An arginine near the start of a helix was the most distinctive feature of this binding site. Three residues of the binder's longest loop met it, each in a different way: one by greasy packing, one through its backbone, and one, an aspartate, by opposite charge. The arginine belongs to a helix-turn-helix domain-containing protein from Streptococcus, and the binder is a nanobody, a single antibody domain that reaches its target mainly through three loops, CDR1, CDR2 and CDR3. The structures and the binding effects described here were all computed, not measured, and any of them could be wrong.

Target sequence: MCKHKIIDSIKKFDRKLAIIGDILRSKRLELSLEKRSREFFLEDRISKGLLEESSISIETLKNIENGKTMPTLSTLKVLSVALEVDFHELIDKIYEYI
Starting nanobody sequence: QVQLVESGGGLVQAGDSLRLSCAASGRTSRIILLGWFRQAPGKERERVASIWSSGGDTDYADSVKGRFTISRDNAKRTLYLQMNTLKPEDTAVYYCAALDKDAYDYWGQGTQVTVSS

The predicted pose of the binder on its target:
Amino acid sequence: MCKHKIIDSIKKFDRKLAIIGDILRSKRLELSLEKRSREFFLEDRISKGLLEESSISIETLKNIENGKTMPTLSTLKVLSVALEVDFHELIDKIYEYI
Amino acid sequence: QVQLVESGGGLVQAGDSLRLSCAASGRTSRIILLGWFRQAPGKERERVASIWSSGGDTDYADSVKGRFTISRDNAKRTLYLQMNTLKPEDTAVYYCAALDKDAYDYWGQGTQVTVSS
Repeated sequence: MCKHKIIDSIKKFDRKLAIIGDILRSKRLELSLEKRSREFFLEDRISKGLLEESSISIETLKNIENGKTMPTLSTLKVLSVALEVDFHELIDKIYEYI
Repeated sequence: QVQLVESGGGLVQAGDSLRLSCAASGRTSRIILLGWFRQAPGKERERVASIWSSGGDTDYADSVKGRFTISRDNAKRTLYLQMNTLKPEDTAVYYCAALDKDAYDYWGQGTQVTVSS
């Protein structure tokens, strides 16, 4: 039963991904933008020049924030600018969970 | 420390609804993710549903999508699981669980749900 064994292995890693996701979600919500949605965040950041159009999809951001996927280094760099956080400080917060 | 106490389990018939509650106490401000798990006899514990403290996103096991709803009341520090259209396969001990910012998890003692055909 390969499917069930794979699911169990993913559960063991979900805790670290969940923590990384919470860190990034919290930084987004701390911006206190007019709307709290991911859609508005992306639109707002693009309109202010803090994010290039099509650099990150709504689904990519959602999966990262909800602990489904590990963000790549390049995605973290893009997000640090969009979140208005220092990239090295963001890496330091996440380091323990990679 | 966080303490979790489940309630609302019982014996019901297939097709019935049941609502589980989980009262949280202690240092709950650091909780980032809350969820319901279940364990049927002879099976491994599985995730049923989860909800994020910030943003309120939810996730469900495929077997319960469309039938179960997770929700919370922050003022009461209570997590809920509304279970509709119950099936005998939903028979299990249901556990409330929480994950905090330091990656510690907390578990309740569980509440039995039995669904007869």

Residues are counted straight along each chain. The arginine is the target's R15, and the nanobody residues that met it were L99, A103 and D105. Elsewhere, I32 in CDR1 packed on target residues I19 and D22. In CDR2, W52 packed on A18, R25 and N66 and hydrogen-bonded to N66, D57 formed a salt bridge with R38 and also touched N66, and D59 paired with K68. This starting design was the first incumbent, the design each candidate had to beat.

The first candidate carried W52I and D57L, both in CDR2. It underperformed badly in silico, and the incumbent stayed. W52 had packed on target A18, R25 and N66, while D57 had held R38 by charge. The model gave no reliable placement for the new pair, so their contacts are unknown. A likely reason is that two purely greasy side chains could not replace the lost hydrogen bonds and charge, though the two mutations cannot be separated.

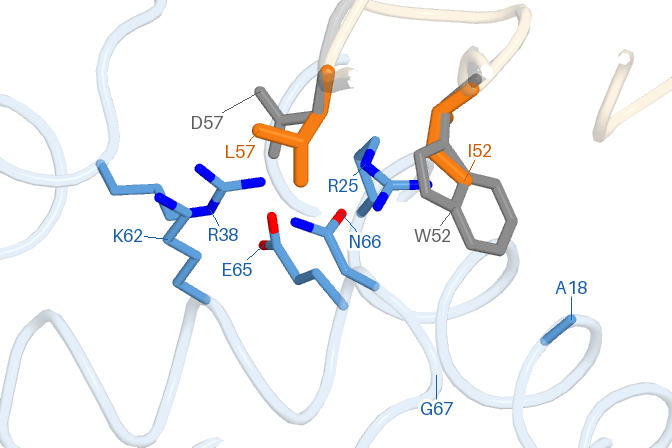
W52I and D57L laid onto the earlier design's pose, near target residues A18, R25, R38 and N66, with the old side chains gray, the new ones orange and the target's residues blue. Throughout, dashed lines are the polar contacts of just the one model drawn; some don't hold up in repeat predictions, and the text doesn't count them.

Next came A103P, in CDR3. The modelled interface deteriorated, and the mutation was dropped. A103 had made a backbone hydrogen bond to target R15; P103 only grazed that residue. The whole pose moved, and new hydrogen bonds from S54 to R25 and from the backbones of D100 and D102 to R15 did not make up the difference. Proline has no backbone N–H and bends stiffly, which may have disturbed the loop.

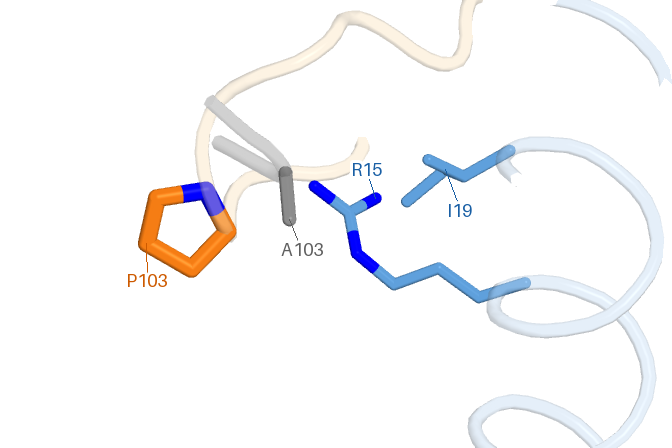
A103P beside target residues R15 and I19.

The next candidate combined I32K, S54A and D100S, one mutation in each loop. It was expected to hurt binding severely, so the incumbent was unchanged. I32 had packed on target I19 and D22, S54 had made slight contact around R25, and D100 had lain near I19. No dependable pose came back for the variant. Putting a charged lysine where a greasy side chain had packed is a plausible cause, but three mutations arrived together and none can be singled out.

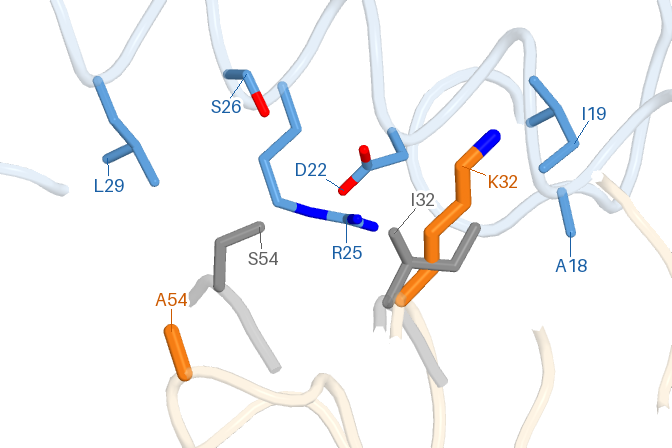
I32K and S54A laid onto the earlier design's pose, near target residues I19, D22, R25 and L29.

I32R and G55R followed, adding an arginine to CDR1 and another to CDR2. In silico this candidate fell far short of the incumbent, which was retained. I32 had packed on target I19 and D22, and G55 had lain close to R25 and L29. The new contacts could not be modelled with confidence. An arginine at 55 would have sat near the target's own R25, so like charges may have repelled, but the share of each mutation is unknown.

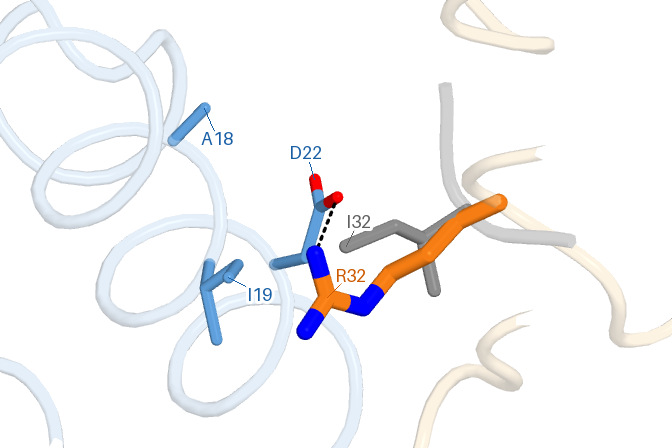
I32R near target residues A18, I19 and D22.

Another pair joined D57Y in CDR2 to A103E in CDR3. The modelled interface deteriorated sharply, and neither mutation was kept. D57 had paired with target R38 and touched N66, while A103 had bonded to R15 through its backbone. Neither replacement could be placed reliably. Tyrosine carries no negative charge to offer R38, which may have mattered more than the acid added near R15, though the pairing leaves that open.

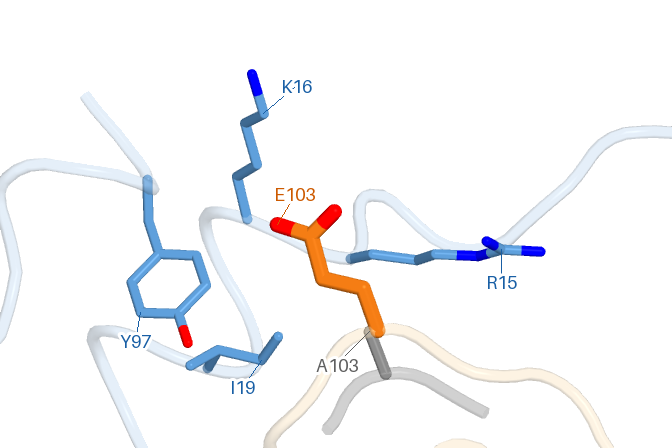
A103E near target residues R15, K16, I19 and Y97.

W52F, D57S and L99I were then combined. This candidate underperformed in silico by a wide margin, leaving the incumbent in place. The three original residues had covered target A18, R25 and N66, paired with R38, and packed on R15 respectively. The variant's pose was too uncertain to read. Phenylalanine keeps an aromatic ring but cannot form tryptophan's hydrogen bond, and serine lacks aspartate's charge; either loss could have contributed.

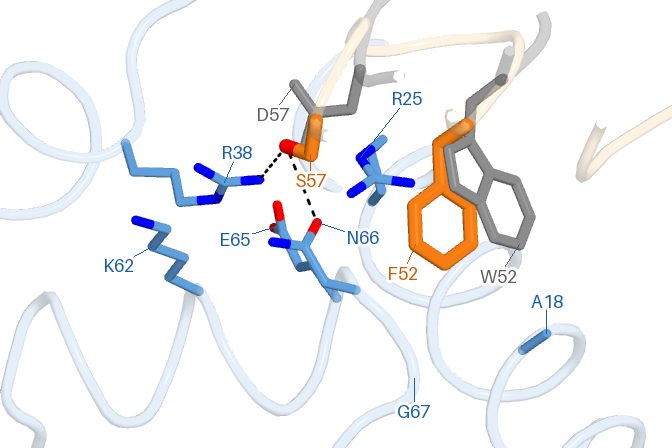
W52F and D57S near target residues A18, R25, R38 and N66.

K101Y, a single mutation in CDR3, was tested next. It was expected to hurt, and the incumbent held its place. K101 had made only passing contact with target I19, D22 and Y97. Y101 packed on D22 and hydrogen-bonded to it, and S54 gained a hydrogen bond to R25. On paper these were gains, so the contacts do not explain the poorer prediction.

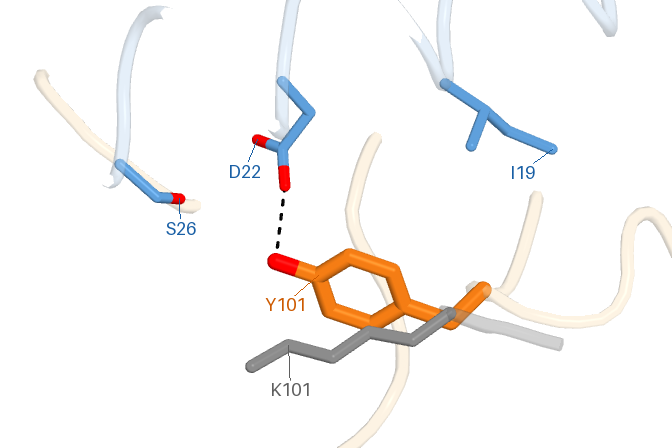
K101Y near target residues I19, D22 and S26.

W52D was tried alone in CDR2. The candidate underperformed heavily in silico and was set aside. W52 had packed on target A18, R25 and N66 and hydrogen-bonded to N66; for D52 the model offered no trustworthy position. Aspartate is far smaller and has no aromatic surface, so the loss of tryptophan's broad packing was probably the main cost, even with a positive R25 nearby.

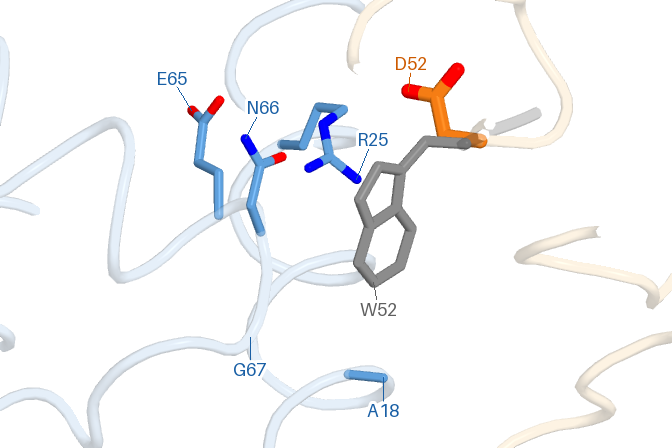
W52D laid onto the earlier design's pose, near target residues A18, R25, E65 and N66.

D57S also stood alone this time. The modelled interface deteriorated greatly, and D57 was retained. The aspartate had formed a salt bridge with target R38 and both packed on and hydrogen-bonded to N66. S57 came near the same two residues but made only faint contact. Serine is neutral, so the missing charge was the likeliest reason.

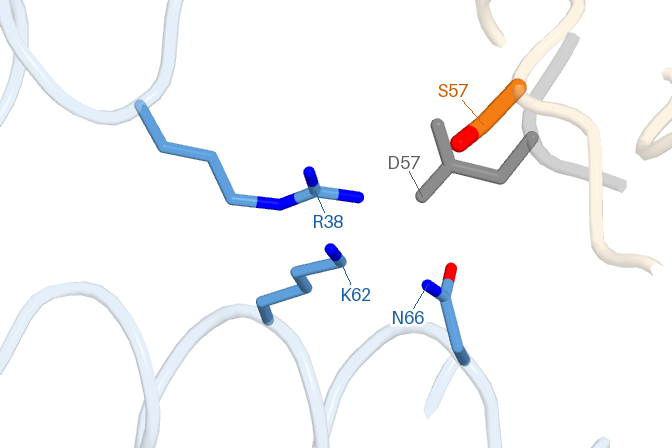
D57S near target residues R38, K62 and N66.

L34M in CDR1 and S54T in CDR2 were introduced together. This candidate outperformed the incumbent in silico and replaced it, so M34 and T54 were carried forward. L34 had made no steady contact, and M34 now brushed target F13. S54 had only skimmed the helix around R25, whereas T54 packed on R25, perhaps thanks to its extra methyl group. F37 also gained packing on K12 and F13, and A97 on F13. The two mutations were not separated.

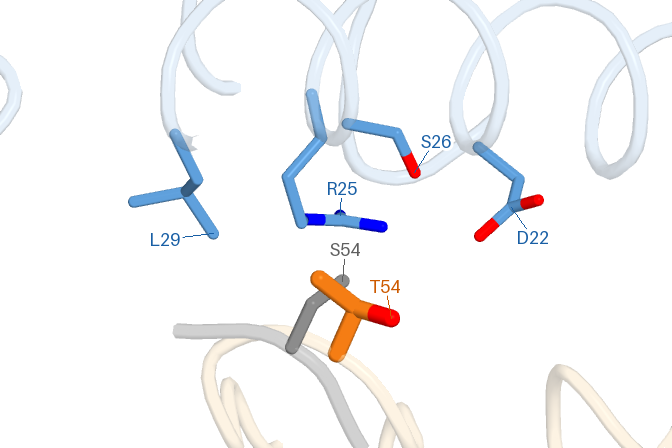
S54T near target residues D22, R25, S26 and L29.

On this new incumbent, L33F was combined with L99D and A103G. The result was a severe predicted loss, and the incumbent stayed. L33 had packed on target F13, L99 on F13 and R15, and A103 on R15. No firm pose emerged for the replacements. Aspartate could have attracted R15 but is poorly suited to packing on the greasy F13, a possible reason that the grouped mutations cannot confirm.

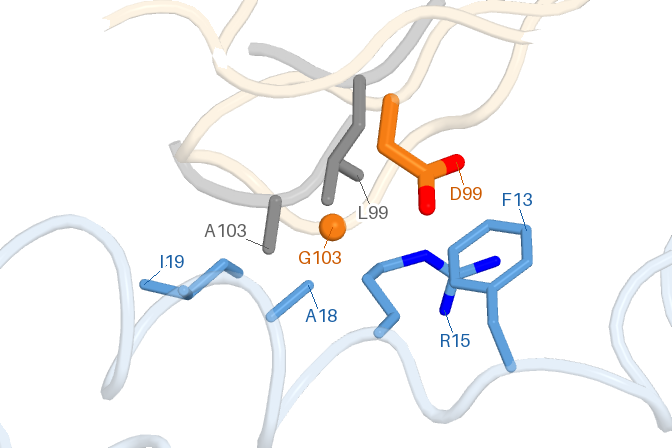
L99D and A103G near target residues F13, R15, A18 and I19.

D102S was a single CDR3 mutation. In silico it performed about level with the incumbent, which was therefore kept. Neither D102 nor S102 had a steady contact with the target, which fits the neutral result.

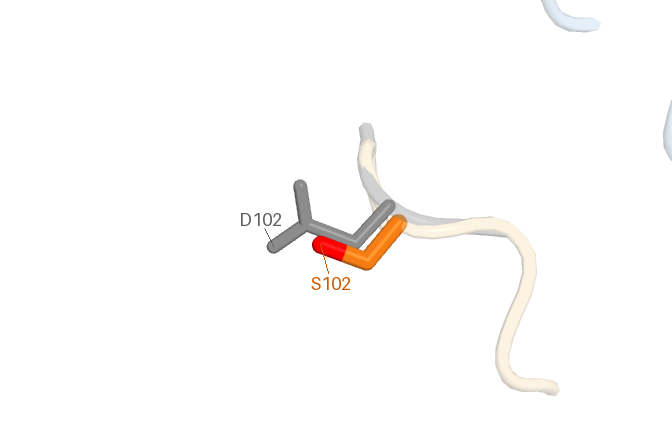
D102S, with no target residue close enough to be drawn.

L99V came next, also alone. It was expected to hurt badly, and L99 remained. The leucine had packed on target F13 and R15, but the model could not place V99 with confidence. Valine is greasy too and only slightly smaller, so the available contacts give no clear reason for so large a drop.

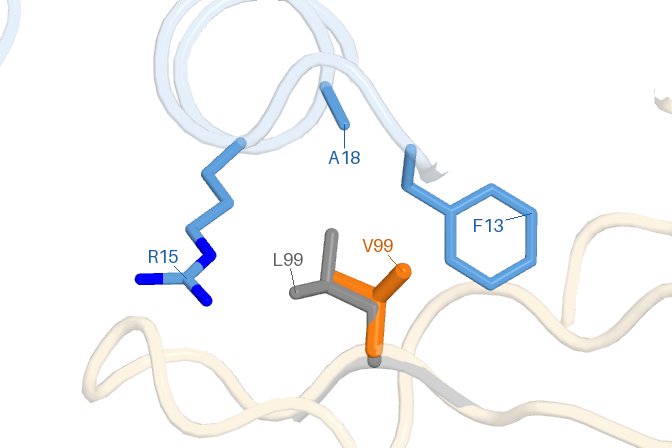
L99V laid onto the earlier design's pose, near target residues F13, R15 and A18.

I32V was paired with D102S. The modelled interface deteriorated, and the incumbent was not replaced. I32 had packed on target I19 and D22; V32 kept only D22. F37 lost its packing on K12 and F13, and A97 lost F13, while K101 gained a backbone hydrogen bond to Y97. Since D102S alone had been neutral, the shorter valine was the likelier cause.

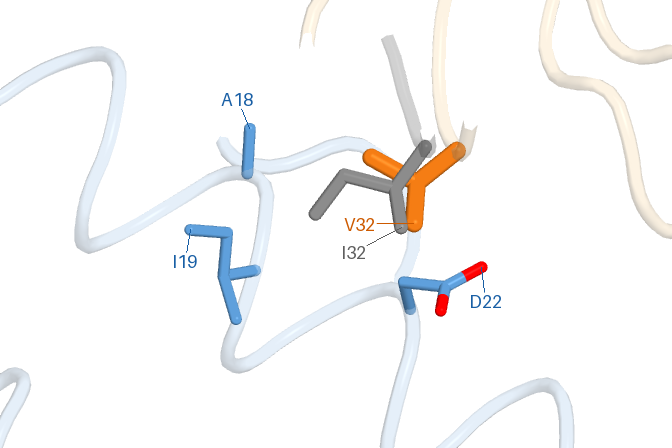
I32V near target residues A18, I19 and D22.

A103P returned, now on the incumbent with M34 and T54. It again underperformed in silico and was not kept. A103 had packed on target R15, but P103 only skimmed it. D102 gained a backbone hydrogen bond to R15, yet D57 lost its packing on N66 and ended up near E65. Two negative charges close together probably added to the cost.

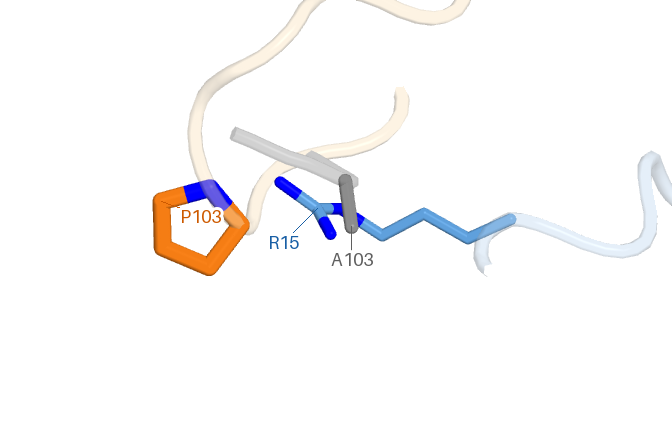
A103P near target residue R15, with the old binder laid onto the new pose.

L99V, K101Y and D102S were then combined in CDR3. The modelled interface improved, and all three mutations entered the incumbent. V99 kept the leucine's packing on target F13 and R15. Y101 packed on I19, D22 and I23 and hydrogen-bonded to D22, where K101 had made only light contact. S102 gained a backbone hydrogen bond to R15. I32 now also packed on A18, S50 on F13, and D57 formed a salt bridge with R25. L99V alone had done badly on the same background, so the gain probably depended on the combination.

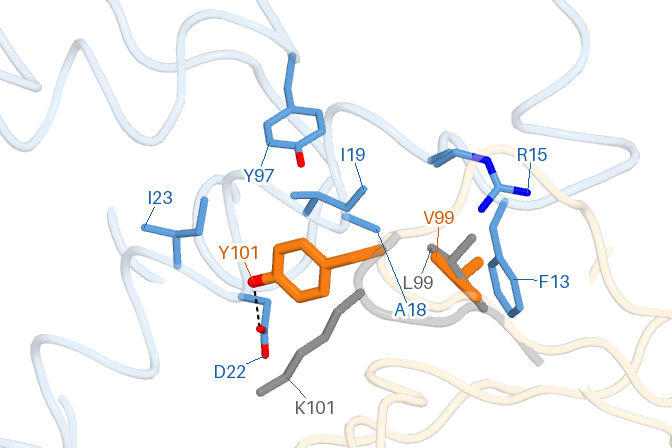
K101Y and L99V near target residues F13, R15, I19, D22 and I23.

D100E lengthened an acidic side chain in CDR3. This candidate underperformed drastically in silico, and D100 stayed. The aspartate had been close to target R15 and I19 without firm contact, and E100 could not be placed reliably. Charge was unchanged, so the extra length may have been poorly tolerated.

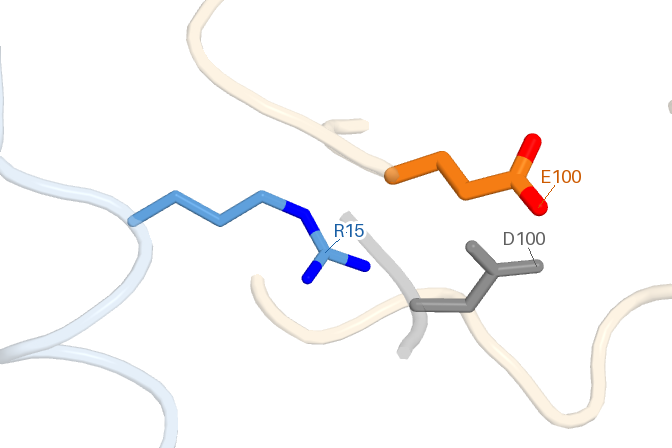
D100E near target residue R15.

A103P was tried once more, now beside V99, Y101 and S102. It outperformed the incumbent in silico and took its place. Both A103 and P103 made only marginal contact with target R15, so the contacts do not account for the gain. Proline's stiffness may have suited the altered loop better than the earlier ones.

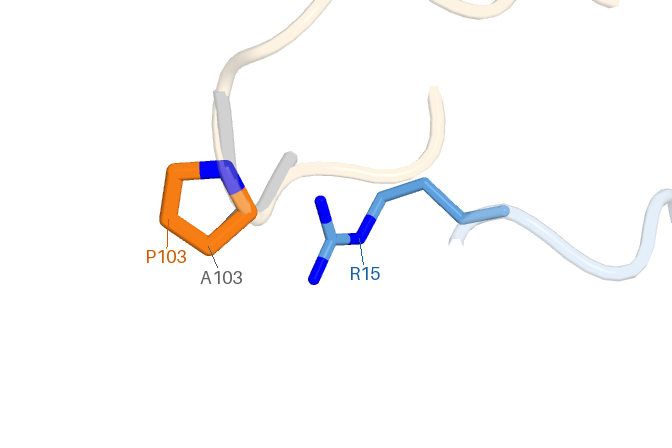
A103P near target residue R15.

I32H and M34Y were combined in CDR1. The candidate was expected to hurt binding severely, and the incumbent was left as it was. I32 had packed on target A18, I19 and D22, and M34 had lightly touched F13. The new side chains had no dependable pose. Histidine is more polar than isoleucine and tyrosine bulkier than methionine, so either change may have upset the packing.

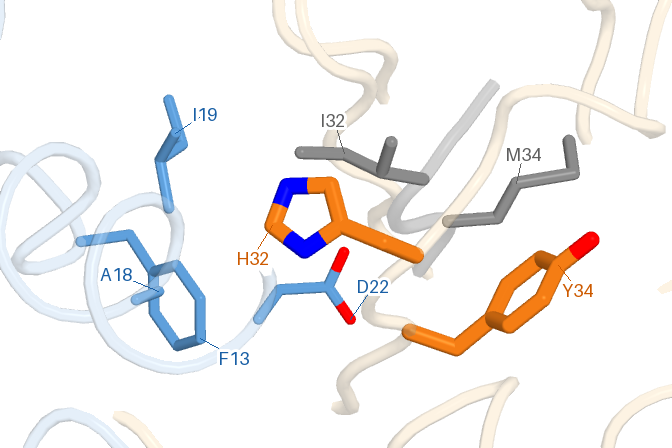
I32H and M34Y near target residues F13, A18, I19 and D22.

The overall best was therefore the design with L34M, S54T, L99V, K101Y, D102S and A103P, which was predicted to outperform the starting nanobody by a wide margin.

Final nanobody sequence: QVQLVESGGGLVQAGDSLRLSCAASGRTSRIILMGWFRQAPGKERERVASIWSTGGDTDYADSVKGRFTISRDNAKRTLYLQMNTLKPEDTAVYYCAAVDYSPYDYWGQGTQVTVSS

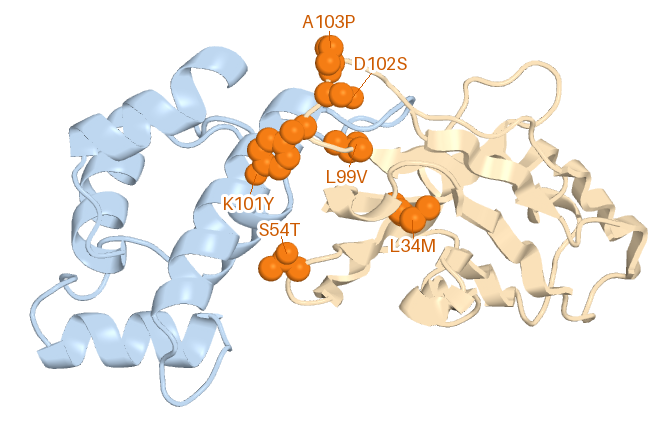
The whole final complex, with the target pale blue, the nanobody pale orange and the side chains that differ from the start shown as orange spheres.

Taken together, the predictions favored a binder with greasy and aromatic surface at the center and acids facing the target's positive residues. Position 32 favored isoleucine against A18, I19 and D22; valine appeared weaker, and lysine, arginine and histidine occurred only in failed combinations. Position 52 favored tryptophan, which both packed and hydrogen-bonded. Aspartate failed there alone, and isoleucine and phenylalanine failed in company.

Position 57 needed a negative charge for R38 and, in the final model, R25; neutral serine was clearly poor on its own. D59 facing K68, D105 facing K12 and E44 facing K11 followed the same logic, though none of them was varied. Around F13, the final model used small or greasy residues, including L33, A97 and V99.

CDR3 had to be judged as a unit. Valine at 99 and tyrosine at 101 were each unfavorable alone, yet favorable together with serine at 102, and proline at 103 helped only after those changes. Position 100 favored aspartate over the longer glutamate. Methionine at 34 and threonine at 54 were supported only as a pair. The predictions advised against removing the acid at 57, shrinking the tryptophan at 52, or judging a CDR3 mutation apart from its neighbors.